# Fitting a minibinder to a Streptomyces anti-sigma factor antagonist

A loop phenylalanine, with acidic side chains nearby and a hydrophobic helix face beyond, marks this site on an anti-sigma factor antagonist from an unclassified Streptomyces. A 92-residue minibinder faces it with helices 1 and 4.

Target: MAKKETKGTDQAVQAGLLSVVTTVDAGIRVVSPTGEIDQQTSEPLRQALDATAPPGPRVVADMSGVSFMDSTGINILIAAHRDLAEAGGWLRLAAPTGPVLHTIRLVGIDTVIDCHDTLRQALNT

Starting binder: DRRSAREKRELFLEFFRFEEAVIEFLESGGNDRRAAEAVMRAYEEFLEEFEREYSPDDVRELKEAFERWRRDPGDYRAFRAFQRVFLRIVFR

Here is the predicted structure of the unmutated complex.
Amino acid sequence: MAKKETKGTDQAVQAGLLSVVTTVDAGIRVVSPTGEIDQQTSEPLRQALDATAPPGPRVVADMSGVSFMDSTGINILIAAHRDLAEAGGWLRLAAPTGPVLHTIRLVGIDTVIDCHDTLRQALNT
Amino acid sequence: DRRSAREKRELFLEFFRFEEAVIEFLESGGNDRRAAEAVMRAYEEFLEEFEREYSPDDVRELKEAFERWRRDPGDYRAFRAFQRVFLRIVFR
């Protein structure tokens, strides 16, 4: 059972949708949310960014599929940055676009968390 | 213009405080009067700043979206629609 919802694991009933795919590239966790990040959708993202999750605390969050993010999402990224650093790793953001990118720049998240224009760049730093 | 960017960032921080108040209100099950009052205070502080920087038409549009959410605060789609109005105006 990949998710905590027990309603037959029916992904079609998750309104305000967020799906999160995690892959590994050379020991780096690549966390790829797609959809909208808010207080109702965010738990899979929190879990995927958990500092204790395998293979270790080096994480790239691929933001290219994120179409909306509110303060919940910002707080999740800040907390993950802190927790991953404390675990001896790091968090990097890749490819935020549209209003998400504008918010990241305006609030100054990119002065705290390394942000890259592409996933490739985030992985090769 | 550094002043304009600083003013926009401050507006966004007020908006985030308002969003956090809404989240706390919703987590209370929408029945906590103190949380509801905190939402209204945070909205009024945010709106006061928004009114200084944006046109009367923009303000009216934002207020109408907020009032649609207030009619049914458990309707998260209405809250999202309000959030999108704010973002569209600010990032126009």

None of these binders was made or assayed; structures and outcomes alike are predictions. Each round mutates the template, meaning the best binder so far.

## Round 1

Problem: On helix 4, Gln83 touches target Phe68, while Phe91 meets target His102, Thr103 and Leu106. What follows from mutating Gln83 to Asp and Phe91 to Leu?

Solution: The modelled interaction gets far weaker, and no reliable pose emerges. Asp83 may be repelled by the target's acidic residues, but this round cannot separate the mutations.

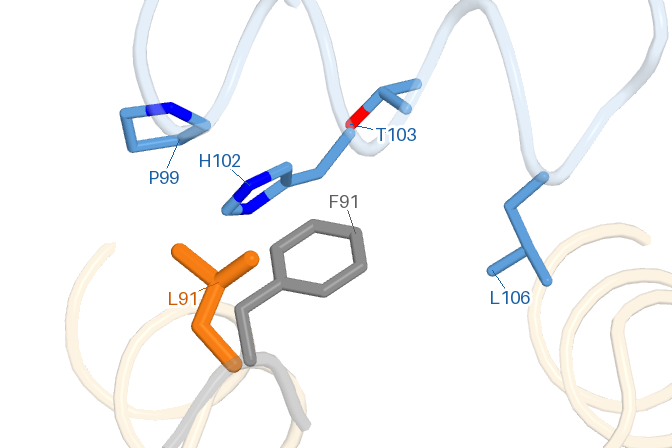
Phe91 to Leu, overlaid on the template's pose by target Pro99, His102, Thr103 and Leu106, with the old side chain gray, the new orange and the target's residues blue. Here and below, any dashes link polar atoms that lie close in one sampled model; a bond that most other predictions lack is treated as absent in the text.

## Round 2

Problem: Arg80 on helix 4 forms salt bridges with target Glu36 and Asp38 and leans on Phe68. What does Arg80 to Gln do?

Solution: It greatly weakens the modelled interaction, leaving the binder's placement uncertain. Shorter and neutral, glutamine cannot form those salt bridges, which probably anchor the helix.

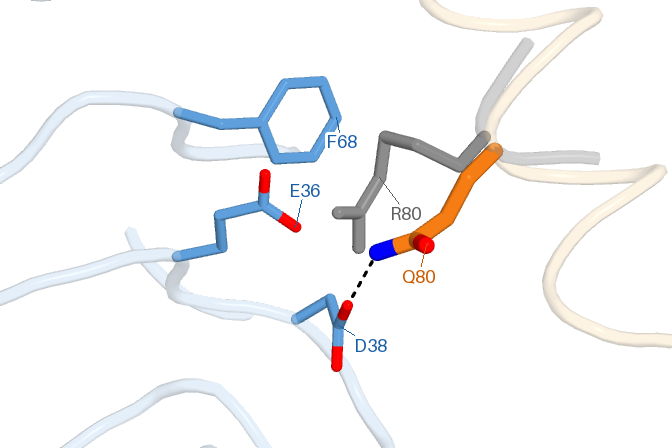
Arg80 to Gln, with target Glu36, Asp38 and Phe68.

## Round 3

Problem: Leu87 on helix 4 also rests against target Phe68. How does Leu87 to Arg fare?

Solution: The modelled interaction becomes far stronger, making this the template. Arg87 keeps the Phe68 contact, and its positive charge plausibly suits the acidic surroundings. On helix 1, Leu13 replaces Phe12 against target Val107, and Glu19 loses its packing against target Ser71.

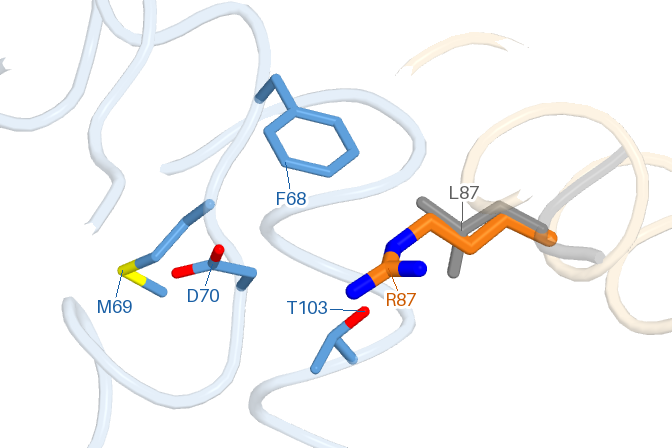
Leu87 to Arg, with target Phe68, Met69, Asp70 and Thr103.

## Round 4

Problem: Ile23 on helix 1 touches target Gln39. What comes of Ile23 to Val?

Solution: The modelled interaction strengthens, and the mutation is kept. Val23 still meets Gln39, and binder Glu19 again nestles against target Ser71. The smaller side chain may let the helix settle closer.

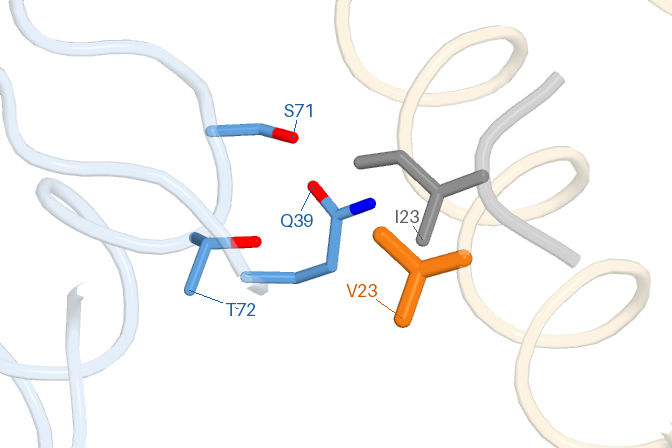
Ile23 to Val, with target Gln39, Ser71 and Thr72.

## Round 5

Problem: Glu20 on helix 1 hydrogen-bonds to target Asn75; Arg77 on helix 4 has no lasting target contact. What about Glu20 to Pro with Arg77 to Glu?

Solution: A much weaker modelled interaction results. The binder sits differently, and neither new residue steadily engages the target. Proline, lacking a backbone NH, probably disrupts helix 1, though the charge reversal could contribute.

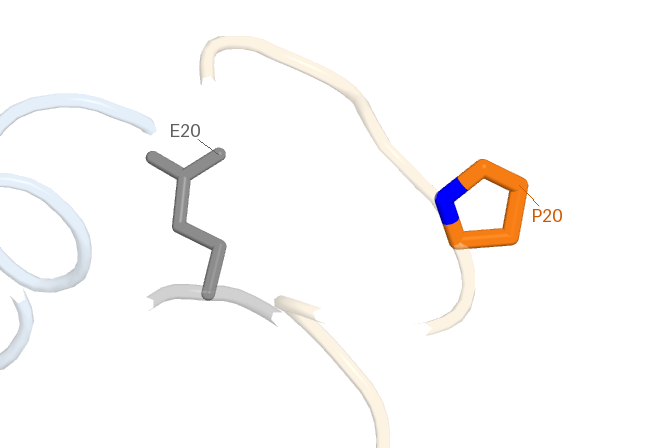
Glu20 to Pro, with the old binder overlaid on the new pose.

## Round 6

Problem: Arg9 on helix 1 lies against target Leu106 and Val107. How does Arg9 to Val compare?

Solution: The modelled interaction gets weaker. Val9 touches only Leu106. Although valine is hydrophobic, it seems to lack the reach to cover both residues.

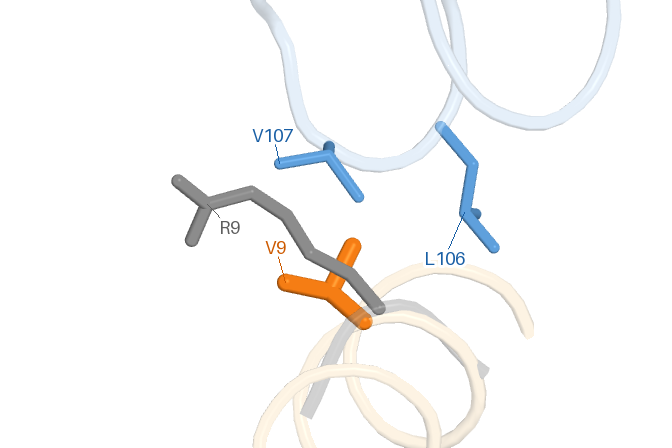
Arg9 to Val, with target Leu106 and Val107.

## Round 7

Problem: Ala5 on helix 1 grazes target Leu106. What is the effect of Ala5 to Asn?

Solution: The modelled interaction holds steady, and the template stays. Asn5 also just brushes Leu106, apparently too peripheral to matter.

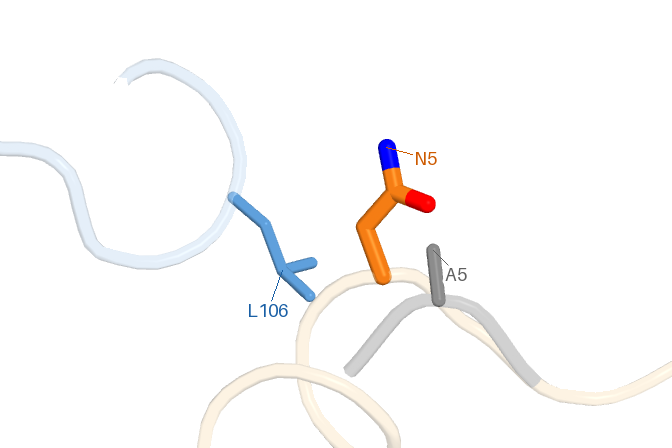
Ala5 to Asn, with target Leu106.

## Round 8

Problem: Phe12 on helix 1 and Phe91 on helix 4 both touch target Thr103 and Leu106, with Phe91 also meeting His102. What happens with Phe12 to Met plus Phe91 to Leu?

Solution: The modelled interaction gets stronger, and both mutations enter the template. Met12 lies on target Leu106 and Val107, and Leu91 on target Pro99 and His102. Elsewhere, binder Glu27 gains a hydrogen bond to target Gln39, and binder Arg87 reaches target Asp70. Replacing rigid rings with more adaptable hydrophobic chains may improve the overall fit, but neither mutation can be credited alone.

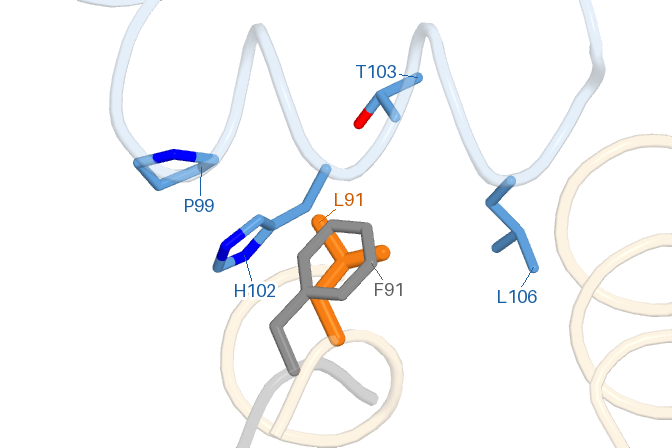
Phe91 to Leu, with target Pro99, His102, Thr103 and Leu106.

## Round 9

Problem: Binder Val23 touches target Gln39, while binder Arg80 engages target Glu36, Asp38 and Phe68. Where do Val23 to Thr and Arg80 to Pro lead?

Solution: The modelled interaction weakens sharply. Thr23 still meets Gln39, but binder Glu27 loses its hydrogen bond there, and Pro80 only skims Asp38. Lost salt bridges are a likely cause, as in round 2, although helix distortion or Thr23 may add to the cost.

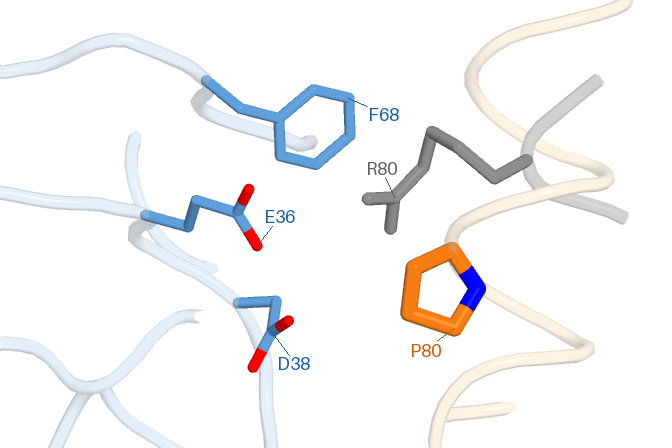
Arg80 to Pro, with target Glu36, Asp38 and Phe68.

## Round 10

Problem: Glu19 on helix 1 hydrogen-bonds to the backbone and side chain of target Ser71, close to the similarly charged Asp70. What does Glu19 to Arg bring?

Solution: The modelled interaction is far weaker, with no dependable pose. Arginine removes the like-charge pairing but cannot accept hydrogen bonds as a carboxylate does, and those to Ser71 appear to matter more.

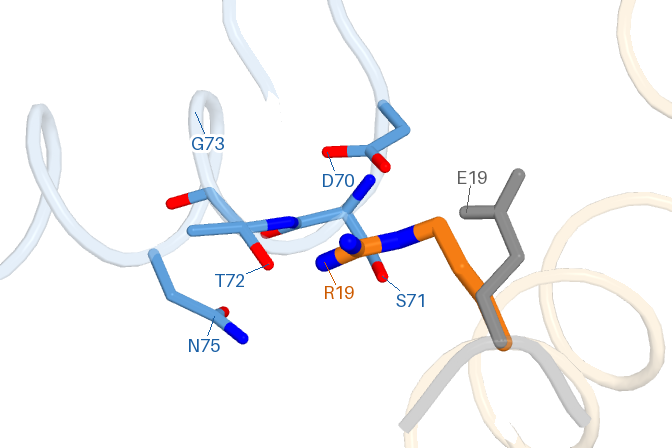
Glu19 to Arg, overlaid on the template's pose by target Asp70, Ser71, Thr72 and Asn75.

## Round 11

Problem: Ala36 and Ala38 on helix 2 make no regular target contact. How do Ala36 to Arg and Ala38 to Gly fare together?

Solution: The modelled interaction is essentially unchanged, and neither is kept. Both positions remain outside the interface.

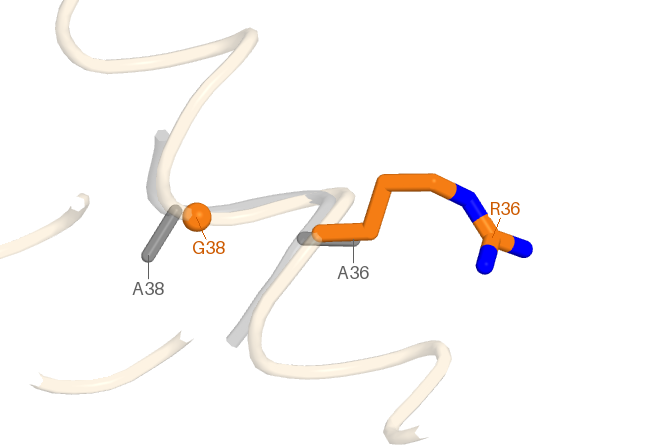
Ala36 to Arg and Ala38 to Gly on the binder.

## Round 12

Problem: Binder Glu20 hydrogen-bonds to target Asn75. What follows from Glu20 to Gln?

Solution: The modelled interaction stays about level, so Glu20 remains. Gln20 bonds to target Ser71 and Thr72 instead, which probably offsets the lost bond.

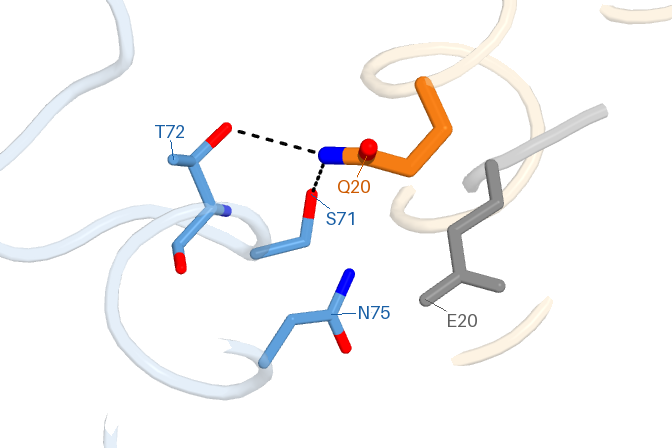
Glu20 to Gln, with target Ser71, Thr72 and Asn75.

## Round 13

Problem: Arg71 on helix 3 has no consistent partner on the target. What does Arg71 to Ala do?

Solution: It leaves the modelled interaction much as it was and is not adopted. Ala71 likewise finds no partner.

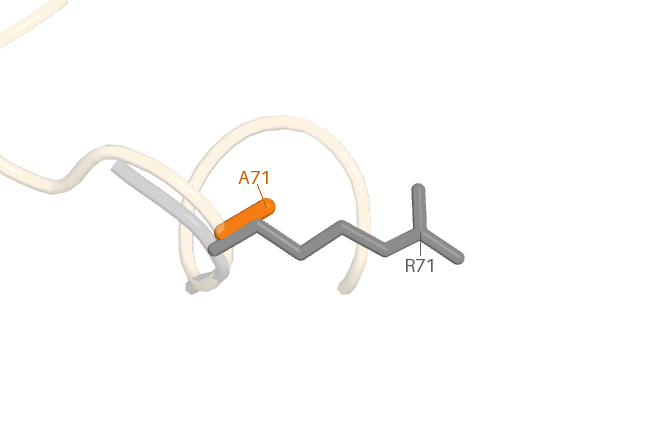
Arg71 to Ala on the binder.

## Round 14

Problem: Gln83 on helix 4 touches target Phe68 and by now also hydrogen-bonds to target Asp70. What comes of Gln83 to Val?

Solution: The modelled interaction gets far weaker, and the binder cannot be placed reliably. Valine's side chain cannot hydrogen-bond and suits helices less well. Together with round 1, this suggests a need for glutamine's reach and hydrogen-bond donor, which aspartate also lacks.

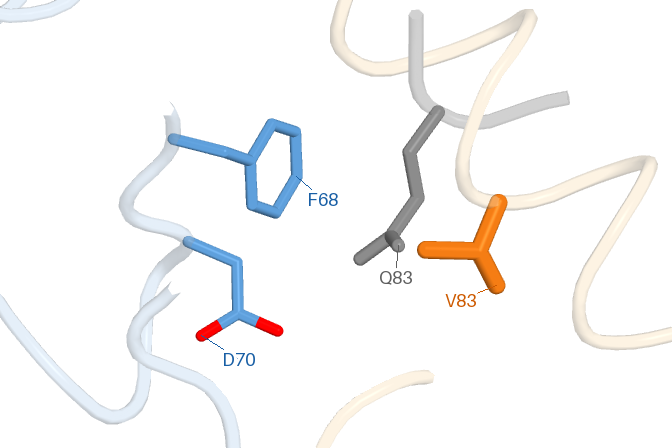
Gln83 to Val, overlaid on the template's pose by target Phe68 and Asp70.

## Round 15

Problem: Tyr76 on helix 4 contacts target Leu17 and Gln40 and hydrogen-bonds to Asp38. How does Tyr76 to His compare?

Solution: The modelled interaction is comparable, and Tyr76 stays. His76 keeps the Gln40 contact and Asp38 bond while trading Leu17 for target Ala15, so either polar ring seems adequate. Binder Arg9 loses a hydrogen bond to the backbone of target Val107, without evident cost.

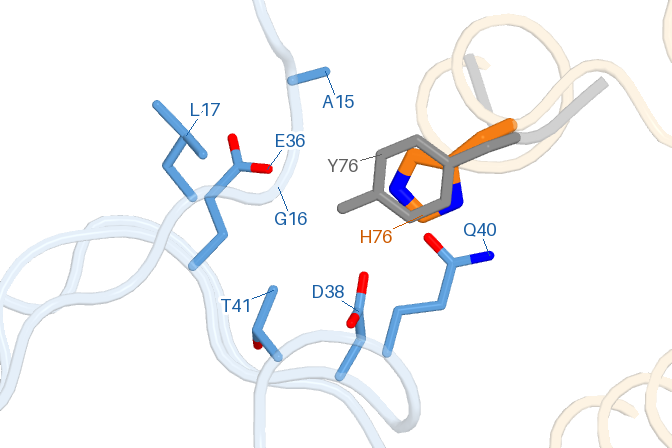
Tyr76 to His, with target Ala15, Leu17, Asp38 and Gln40.

## Round 16

Problem: Arg41 on helix 2 makes no sustained target contact. What happens with Arg41 to Ala?

Solution: Little changes in the modelled interaction, and the template stands. Ala41 is also off the interface. Binder Arg9 again loses its bond to target Val107, a shift the contacts do not explain.

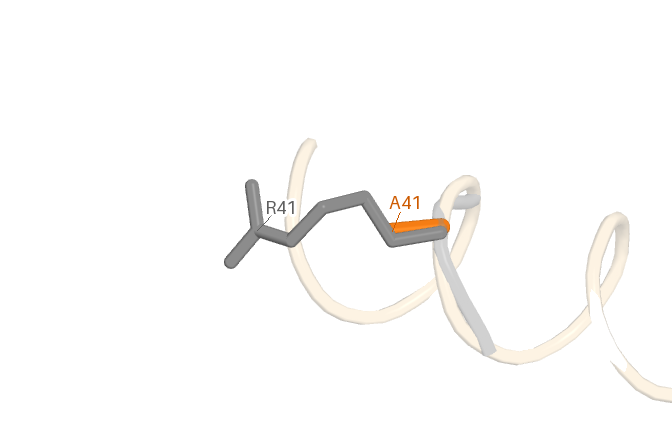
Arg41 to Ala on the binder.

## What the target wants

The best design comes from round 8 and combines Phe12 to Met, Ile23 to Val, Leu87 to Arg and Phe91 to Leu. Its interface is confidently predicted, and its modelled interaction is far stronger than the starting binder's.

Final binder: DRRSAREKRELMLEFFRFEEAVVEFLESGGNDRRAAEAVMRAYEEFLEEFEREYSPDDVRELKEAFERWRRDPGDYRAFRAFQRVFRRIVLR

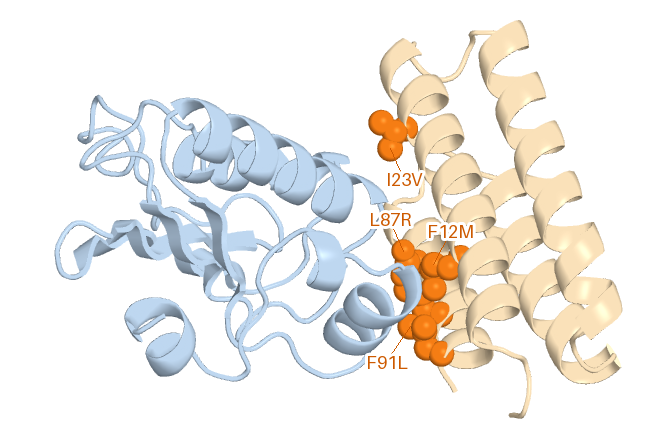
The final complex, with the target pale blue, the binder pale orange and side chains that differ from the start as orange spheres.

On binder helix 4, the predictions favor arginines at 80, 84 and 87, packing around target Phe68 and complementing Glu36, Asp38 and Asp70. They also favor glutamine at 83 and accept tyrosine or histidine at 76.

On helix 1, they favor Glu19 bonded to target Ser71, a compact valine at 23, and either glutamate or glutamine at 20. Along the target helix from Pro99 to Val107, they prefer the long Arg9 and the pairing of Met12 with Leu91.

They argue against removing the charge at binder position 80, reversing it at 19, shortening residues 9 or 83, and probably placing proline in either contact helix. The mutations tried on helices 2 and 3 offer no predicted gain.